# Side-chain recognition between a minibinder and a Brachybacterium peptidylprolyl isomerase

The starting design is a 66-residue, three-helix minibinder directed at a peptidylprolyl isomerase from Brachybacterium, possibly one domain of the full protein. All structures and binding effects described here are predictions, and none is an experimental finding.

Target sequence: MKIPRTKAIRNSVAAVSFAAIVALTGCSDQGAPSGASDGGGQKPAASDGGGAPAAGSDGGGQAMPEPDTSDVPDVVAEVNGEKISKDEFVTLYESTFQQASMQQQQSGQQLDQAELKKQVANQLVDNRLLLQASQDAGIEPTPEDVDATLEKIAKQNGLGSADEVVSALEQQGMSEKDVREDAASQFALTSYIEQEADIKEPSEEELKAQYDQLVQQQSQAGGQQSGGQQSEVPPFEDVKGQLADQAKSQQQNEAATKMAEDLRKKGDVTINL

Starting binder: MFRFRILNLLQQRADRKIYEKIQRTTDLKELERAYFDFLIEYGSKGDPYYEFLKEEFEKAIRRKSQ

Predicted complex (target, then binder):
């Protein structure tokens, strides 16, 4: 069983973690998926579990399923005249599939690759819409902006520098060029959202209410307290900054979702999956 | 909502590090603080491993609270 990956966030900067695409396993940004059930086709699924010969195909049991991109067209989508290629899709799909496979192992939930592909395609479309809008707003990431973004990512992930982020991602199969391109895109989206959205500083009363709920949740989950043994909880003032950062990240994610929906309605989008 | 490959891969790495921390931390106070930080960070993220890591934290805390 693989240990899942997580984000450690400790920053005063609006390092927006778009991992709150609740849609990693949900699908609700755009409502109903379309597609795989349309014809009822099992996409040929040559793959009843895929011809994963090393794993002994469906009989392997312990082998993780492999991502199947054989049915992905060379142009996955067009967004305002810009193409999203199969290569771009496969890059994001493979990492998303790896995460979804780990959740399947834990929950026993069946992994539907056709549905996951639609979610990834929609995410790429939404990313492209927001990137285009950032470009129209004059946001052009510089190498310095990329370095600063990677430094923020390093702090969020307990790494000592931008160079360590690049090294960690290279060990996971990304080239430095691709890391820097993704960081530039991350910077552009974050900057555009901060420029266009009304992100409000949460009030101390709101943060204290969140704190009190977390204290209660930790107390309940830790089992009964007897005789004055107390769970170790930090004082509110020690975590107030973390709570504020999370609240602002949540606002940013909500704003980005809304902006992408609006841009999609105004844009010219075709998805070929 | 907006998921670049770098964020997916770093999230996988961070989840592994949290799991390793749960397994290796022997001090109850340190573990409880790590759990609180986890609750802050993960509480609204929709990370598919949230419930698994939460349960692992709670089991570890219960064992050390004897």

The site is largely helical. The binder's N-terminal loop lies against target Asn127, Leu130 and Leu189, and its first helix against target Leu169, Met174 and Asp182. The second helix meets the target between Tyr211 and Leu243, while the third reaches target Met102, Gln103 and Gln106. Each mutant is made from, and compared with, the working design, the best one so far.

## 1. p.Phe4Leu/p.Gln12Tyr

Binder Phe4 rests in the N-terminal loop against target Asn127, Asp182, Ser185, Gln186 and Leu189. Gln12, on helix 1, only grazes target Gln98, Gln99 and their neighbours. This variant is predicted to bind about as tightly as the starting design, which is retained.

Although the binder shifts, Leu4 keeps the ring's partners, and Tyr12 lies against target Gln98 and Gln99. Position 4 seems to accept an aliphatic hydrophobe in place of an aromatic one.

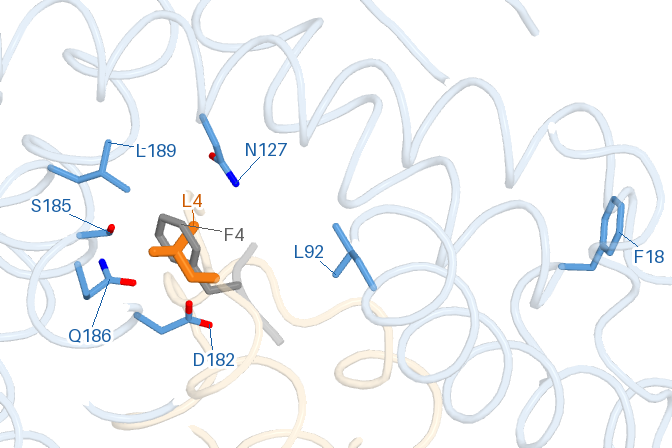
The p.Phe4Leu mutation near target Asn127, Gln186 and Leu189, with the old side chain gray, the new one orange and target residues blue. Here and below, any dashes link polar atoms that lie close in one sampled model; some don't hold up in repeat predictions, and the text doesn't count them.

## 2. p.Phe2Arg/p.Pro48Gln

Binder Phe2 covers a patch that includes target Leu130, Leu189 and Ala256, and Pro48 on helix 3 touches target Gln103. The binder bearing these mutations engages the target, by prediction, about as tightly as the working design does, and is set aside.

Arg2 leaves the patch, whereas Gln48 keeps its partner. In the altered pose, binder Met1 reaches target Thr96 and Val120, and the Arg3 backbone hydrogen-bonds to target Asn127, perhaps compensating for the lost ring.

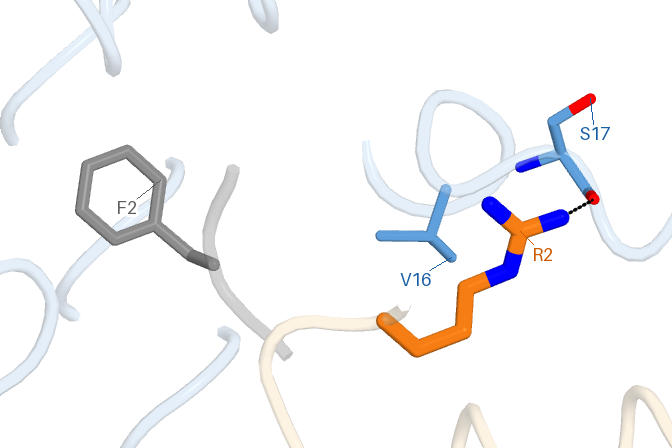
The p.Phe2Arg mutation near target Val16 and Ser17, with the old binder superimposed on the new pose.

## 3. p.Tyr42Arg/p.Leu53Ile/p.Arg62Gln

Binder Tyr42 on helix 2 and Leu53 on helix 3 have no lasting target partners, while Arg62 on helix 3 touches target Gly222. Introduced together, the mutations give a computed affinity that is essentially conserved, and the working design stands.

None of the new side chains makes steady contact, suggesting that these positions contribute little to recognition.

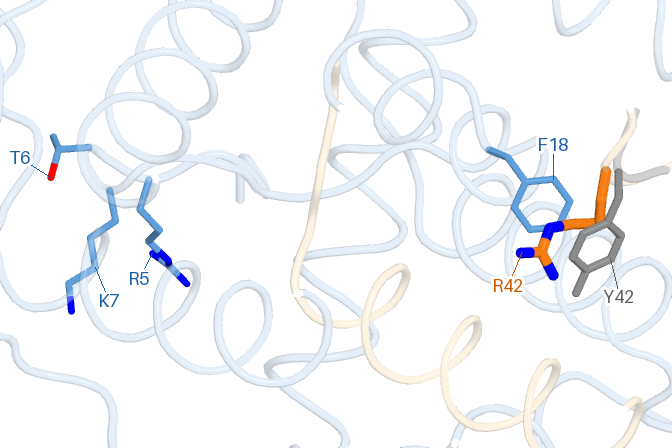
The p.Tyr42Arg mutation with target Arg5, Thr6, Lys7 and Phe18.

## 4. p.Leu7Val/p.Phe36His

Binder Leu7 on helix 1 leans on target Gln186. Phe36 on helix 2 nestles among target Tyr211, Leu214, Val215, Gln218, Val233, Pro234 and Val239. This variant is predicted to bind less tightly than the working design and is dropped.

Val7 scarcely reaches its partner, and His36 retains only target Gln218, Val233 and Pro234. A smaller, more polar ring probably suits this hydrophobic pocket poorly, though the shortening at position 7 may share the blame.

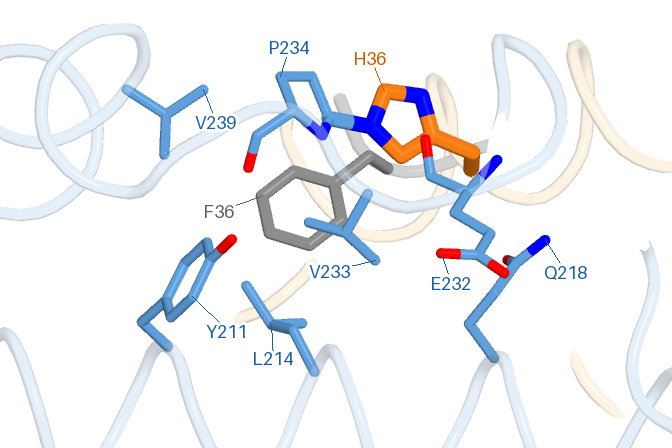
The p.Phe36His mutation amid target Tyr211, Leu214, Gln218, Val233 and Pro234.

## 5. p.Arg33Tyr/p.Asp37Ser

On helix 2, binder Arg33 touches target Pro234 and lies near the like charge of target Arg10. Asp37 brushes target Val239 and Gln242. The binder bearing both mutations is modelled to engage the target more tightly, and becomes the working design.

Tyr33 lies along target Glu232, Val233 and Pro234 and hydrogen-bonds to the Val233 backbone. Ser37 bonds to target Gln242 through both backbone and side chain. Relief of charge repulsion and better polar pairing may each contribute.

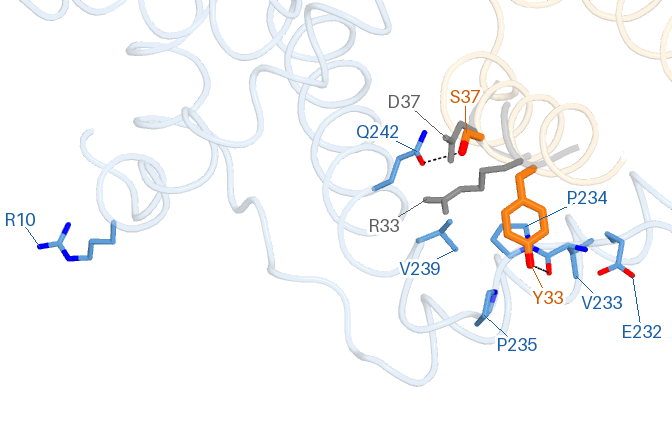
The p.Arg33Tyr/p.Asp37Ser mutations with target Arg10, Glu232, Val233, Pro234 and Gln242.

## 6. p.Arg5Ile/p.Leu7Ala/p.Tyr33Arg

On helix 1, binder Arg5 contacts target Thr91 and Met174, and Leu7 contacts target Gln186. Tyr33 lines the target loop around Val233. These mutations give a predicted affinity that is compromised, and they are not kept.

Ile5 preserves the old contacts, but Ala7 loses its partner. Arg33 forms a salt bridge with target Glu232 while giving up Val233 and Pro234, plausibly a poor exchange, since exposed ion pairs often add little. Trimming Leu7 again accompanies a loss, though never in isolation.

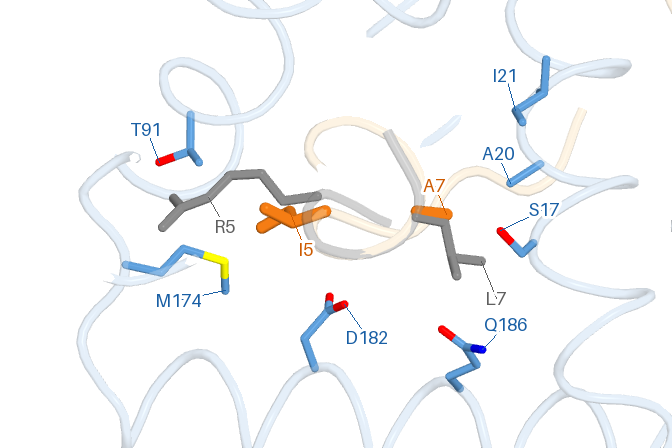
The p.Arg5Ile/p.Leu7Ala mutations with target Ala20, Thr91, Met174, Asp182 and Gln186.

## 7. p.Phe2Pro/p.Leu39Glu/p.Pro48Glu

Binder Phe2 occupies the patch around target Leu130, Leu39 on helix 2 touches target Gln217, and Pro48 touches target Gln103. This variant is expected to bind more tightly than the working design and replaces it.

Pro2 still covers target Leu130, Leu189 and Ala256, and may stiffen the loop. Glu39 hydrogen-bonds to target Gln217, while Glu48 only skims target Gln109. As the binder resettles, its Asp15 gains hydrogen bonds to target Gln99 and Gln103. The benefit cannot be assigned to any one mutation.

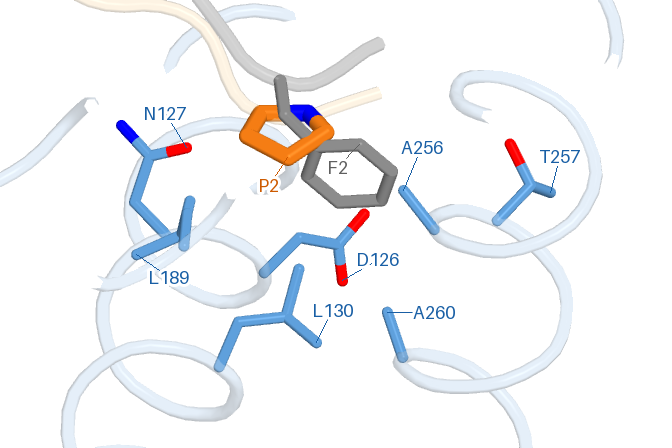
The p.Phe2Pro mutation beside target Leu130, Leu189 and Ala256.

## 8. p.Met1Gly/p.Glu41Asp

Binder Met1 now touches target Asn253, and Glu41 on helix 2 rests against target Ala20 and Ala23. The binder bearing these mutations engages the target more tightly in the model, so both are carried forward.

The Gly1 backbone hydrogen-bonds to target Asp126, and Asp41 to target Gln242 and the Ala23 backbone. Binder Gln12 also gains a bond to target Gln172. Smaller residues apparently place their polar groups better at one or both sites.

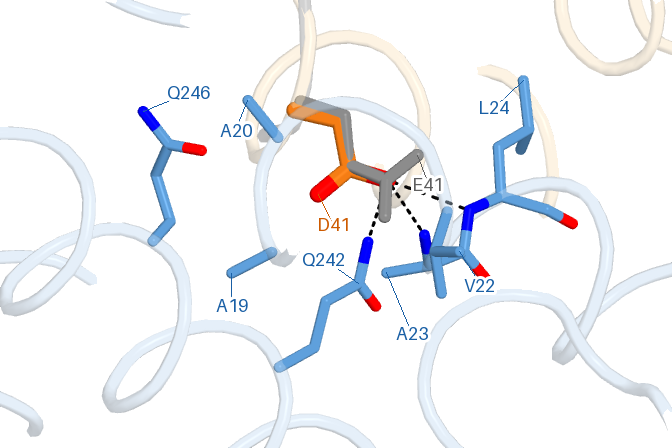
The p.Glu41Asp mutation near target Ala20, Ala23 and Gln242.

## 9. p.Phe4Asn/p.Tyr49Phe

Binder Phe4 sits against target Asn127, Ser185, Gln186 and Leu189. Tyr49 on helix 3 contacts target Gln103 and hydrogen-bonds to Gln106. Together, the mutations give a computed affinity that is weakened, and the working design is retained.

Asn4 bonds to the backbone of target Asp182 but abandons Leu189, and the backbone bonds from binder Gly1 and Arg3 disappear. Phe49, lacking a hydroxyl, loses target Gln106. Given the earlier tolerance of leucine, position 4 probably needs nonpolar bulk, although the missing hydroxyl may also matter.

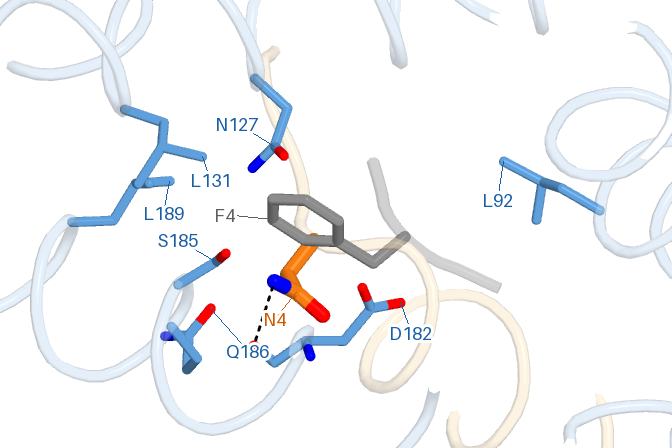
The p.Phe4Asn mutation among target Asn127, Asp182, Gln186 and Leu189.

## 10. p.Arg3Gln/p.Tyr19Phe

Binder Arg3 touches target Gln123 and bonds through its backbone to target Asn127. Tyr19 on helix 1 lies against target Gln106. This variant is predicted to bind about as tightly as the working design and is not adopted.

Gln3 and Phe19 reproduce these contacts, so neither the charge nor the hydroxyl appears necessary.

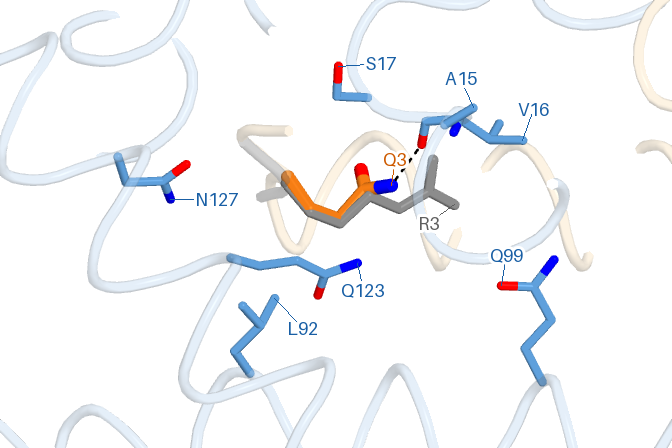
The p.Arg3Gln mutation near target Gln123 and Asn127.

## 11. p.Glu32Leu/p.Phe38Arg

On helix 2, binder Glu32 contacts target Ser231 and Glu232, hydrogen-bonding to the latter's backbone, and its own backbone bonds to target Gln218. Phe38 just reaches target Leu24. The binder bearing these mutations is predicted to engage the target far less tightly, and is discarded.

No reliable bound arrangement emerges, so contacts cannot explain the loss. Leucine cannot form side-chain hydrogen bonds, and arginine might disturb the binder's own packing, but both explanations are conjecture.

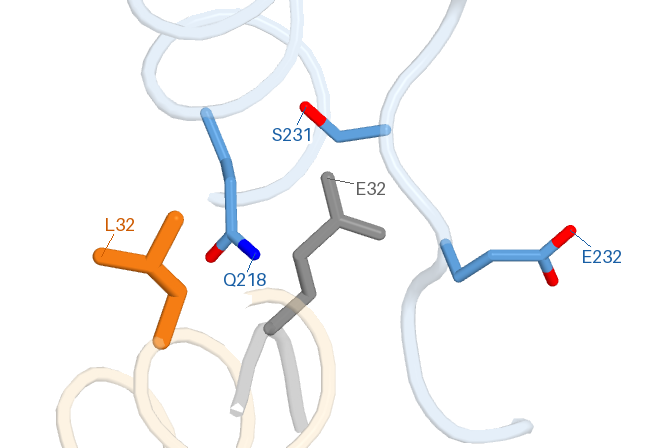
The p.Glu32Leu mutation with target Gln218, Ser231 and Glu232, the variant superimposed on the earlier design's pose.

## 12. p.Glu20Ala/p.Ser37Ala/p.Phe38Leu

Binder Glu20 on helix 1 has no steady partner. Ser37 bonds to target Gln242 and touches Leu24 and Cys27, while Phe38 grazes target Leu24. These mutations give a modelled affinity that is compromised, and none is kept.

Ala37 retains only the backbone bond, and Ala20 and Leu38 make no lasting contact. Loss of the serine hydroxyl is a plausible cause, but replacing Phe38 has now twice accompanied a decline.

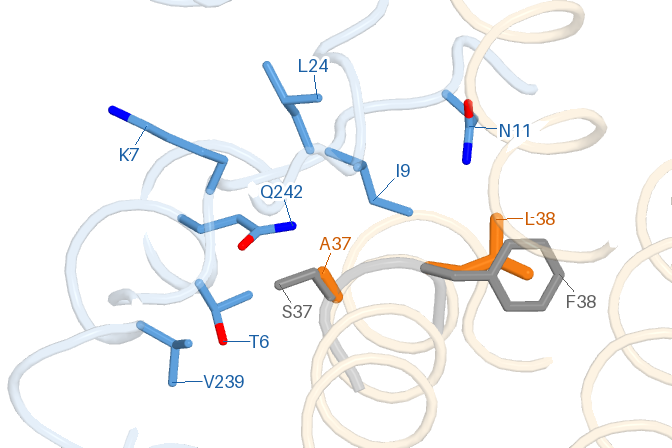
The p.Ser37Ala/p.Phe38Leu mutations with target Leu24, Val239 and Gln242.

## 13. p.Leu9Met/p.Lys21His

On helix 1, binder Leu9 fits against target Leu169, Gln172 and Met174, with a backbone bond to Gln172. Lys21 brushes target Ser28. This variant is expected to bind about as tightly as the working design, which stays.

Met9 keeps all of leucine's interactions, and His21 remains marginal. A flexible hydrophobe of similar size seems to serve equally well at position 9.

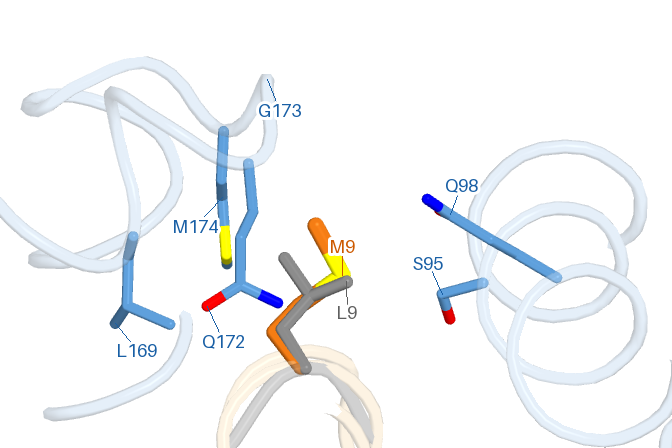
The p.Leu9Met mutation against target Leu169, Gln172 and Met174.

## 14. p.Leu9Ser/p.Lys21Met/p.Glu39Ala

Binder Leu9 contacts target Leu169, Gln172 and Met174. Lys21 is at the fringe near target Ser28, and Glu39 now only skims target Leu214. The binder bearing these mutations engages the target less tightly, by prediction, and is set aside.

Ser9 hardly reaches its neighbours and loses the backbone bond. Met21 finds target Thr25, and Ala39 stays peripheral. The likeliest cost is the hydrophobic surface left uncovered by the small, polar serine.

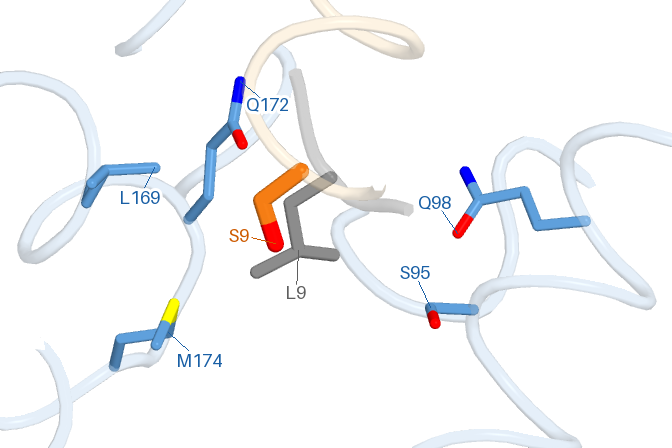
The p.Leu9Ser mutation near target Leu169, Gln172 and Met174.

## 15. p.Asp47Ala/p.Glu48Gln

Binder Asp47, in the loop before helix 3, and Glu48 make only glancing contact with target Asn11 and Gln109, respectively. Neutralizing both gives a computed affinity that is reduced, and the acids are retained.

Neither new residue has a steady partner. The binder moves, and its Gly1 loses the bond to target Asp126. Local contacts do not explain this outcome, although the acids might stabilize the start of the helix.

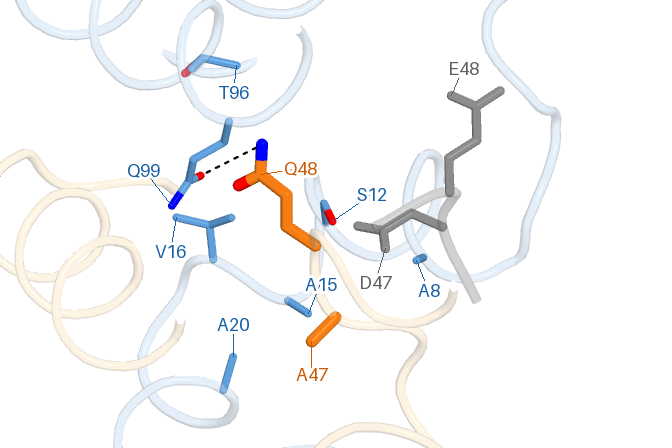
The p.Asp47Ala/p.Glu48Gln mutations with target Ala8, Ser12, Thr96 and Gln99, the old binder superimposed on the new pose.

## 16. p.Leu9Lys/p.Ala34Tyr

Binder Leu9 lies against target Leu169, Gln172 and Met174, and Ala34 on helix 2 is just within reach of target Leu24. This variant is predicted to bind far less tightly than the working design and is dropped.

Lys9 keeps the same neighbours and bonds to the backbone of target Gln172, while Tyr34 finds no steady partner. Binder Gln12 loses target Met102 and Gln172. The contacts alone hardly explain so large a loss. A charge in a nonpolar site may be costly, or tyrosine may crowd the binder's fold.

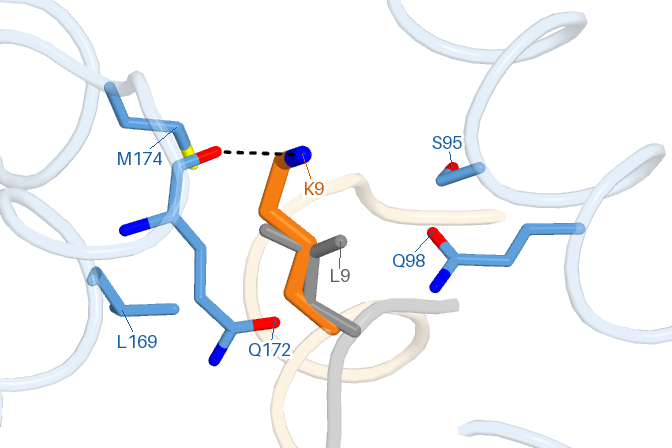
The p.Leu9Lys mutation beside target Leu169, Gln172 and Met174.

## What the target wants from a binder

The best design is mutant 8, which carries p.Met1Gly/p.Phe2Pro/p.Arg33Tyr/p.Asp37Ser/p.Leu39Glu/p.Glu41Asp/p.Pro48Glu. It is predicted to bind far more tightly than the starting design, with a confidently modelled interface.

Final binder: GPRFRILNLLQQRADRKIYEKIQRTTDLKELEYAYFSFEIDYGSKGDEYYEFLKEEFEKAIRRKSQ

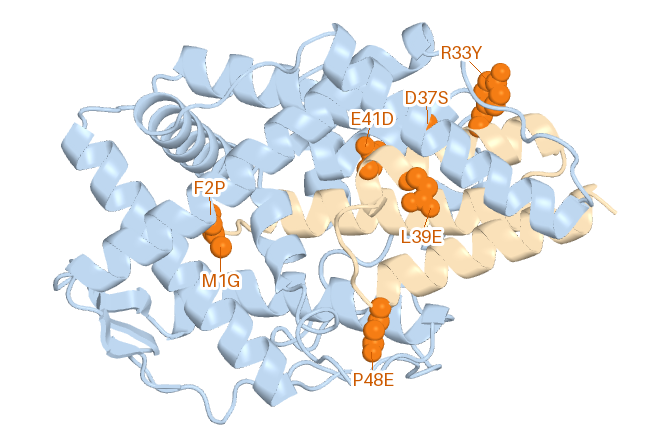
The whole final complex, with the target pale blue, the binder pale orange and side chains that differ from the start as orange spheres.

Because every mutant combines mutations, individual preferences remain inferences. The predictions favor hydrophobic anchors at three binder positions: phenylalanine or leucine at 4 against target Leu189, leucine or methionine at 9 against target Leu169 and Met174, and phenylalanine at 36 in the pocket around target Leu214.

Around these anchors, they favor binder Tyr33 along the target's Val233 loop, and short hydrogen-bonding side chains, Ser37 and Asp41, facing target Gln242. A compact Gly1 and Pro2 suit the binder's N-terminus, while its positions 3, 19, 42, 53 and 62 tolerate the replacements tried.

The predictions disfavor polar or charged residues at the anchors, a shortened Leu7 and a bulky residue at binder position 34. They also support keeping binder Glu32, Phe38, Tyr49 and the acidic pair at 47 and 48, even where direct contact with the target is slight.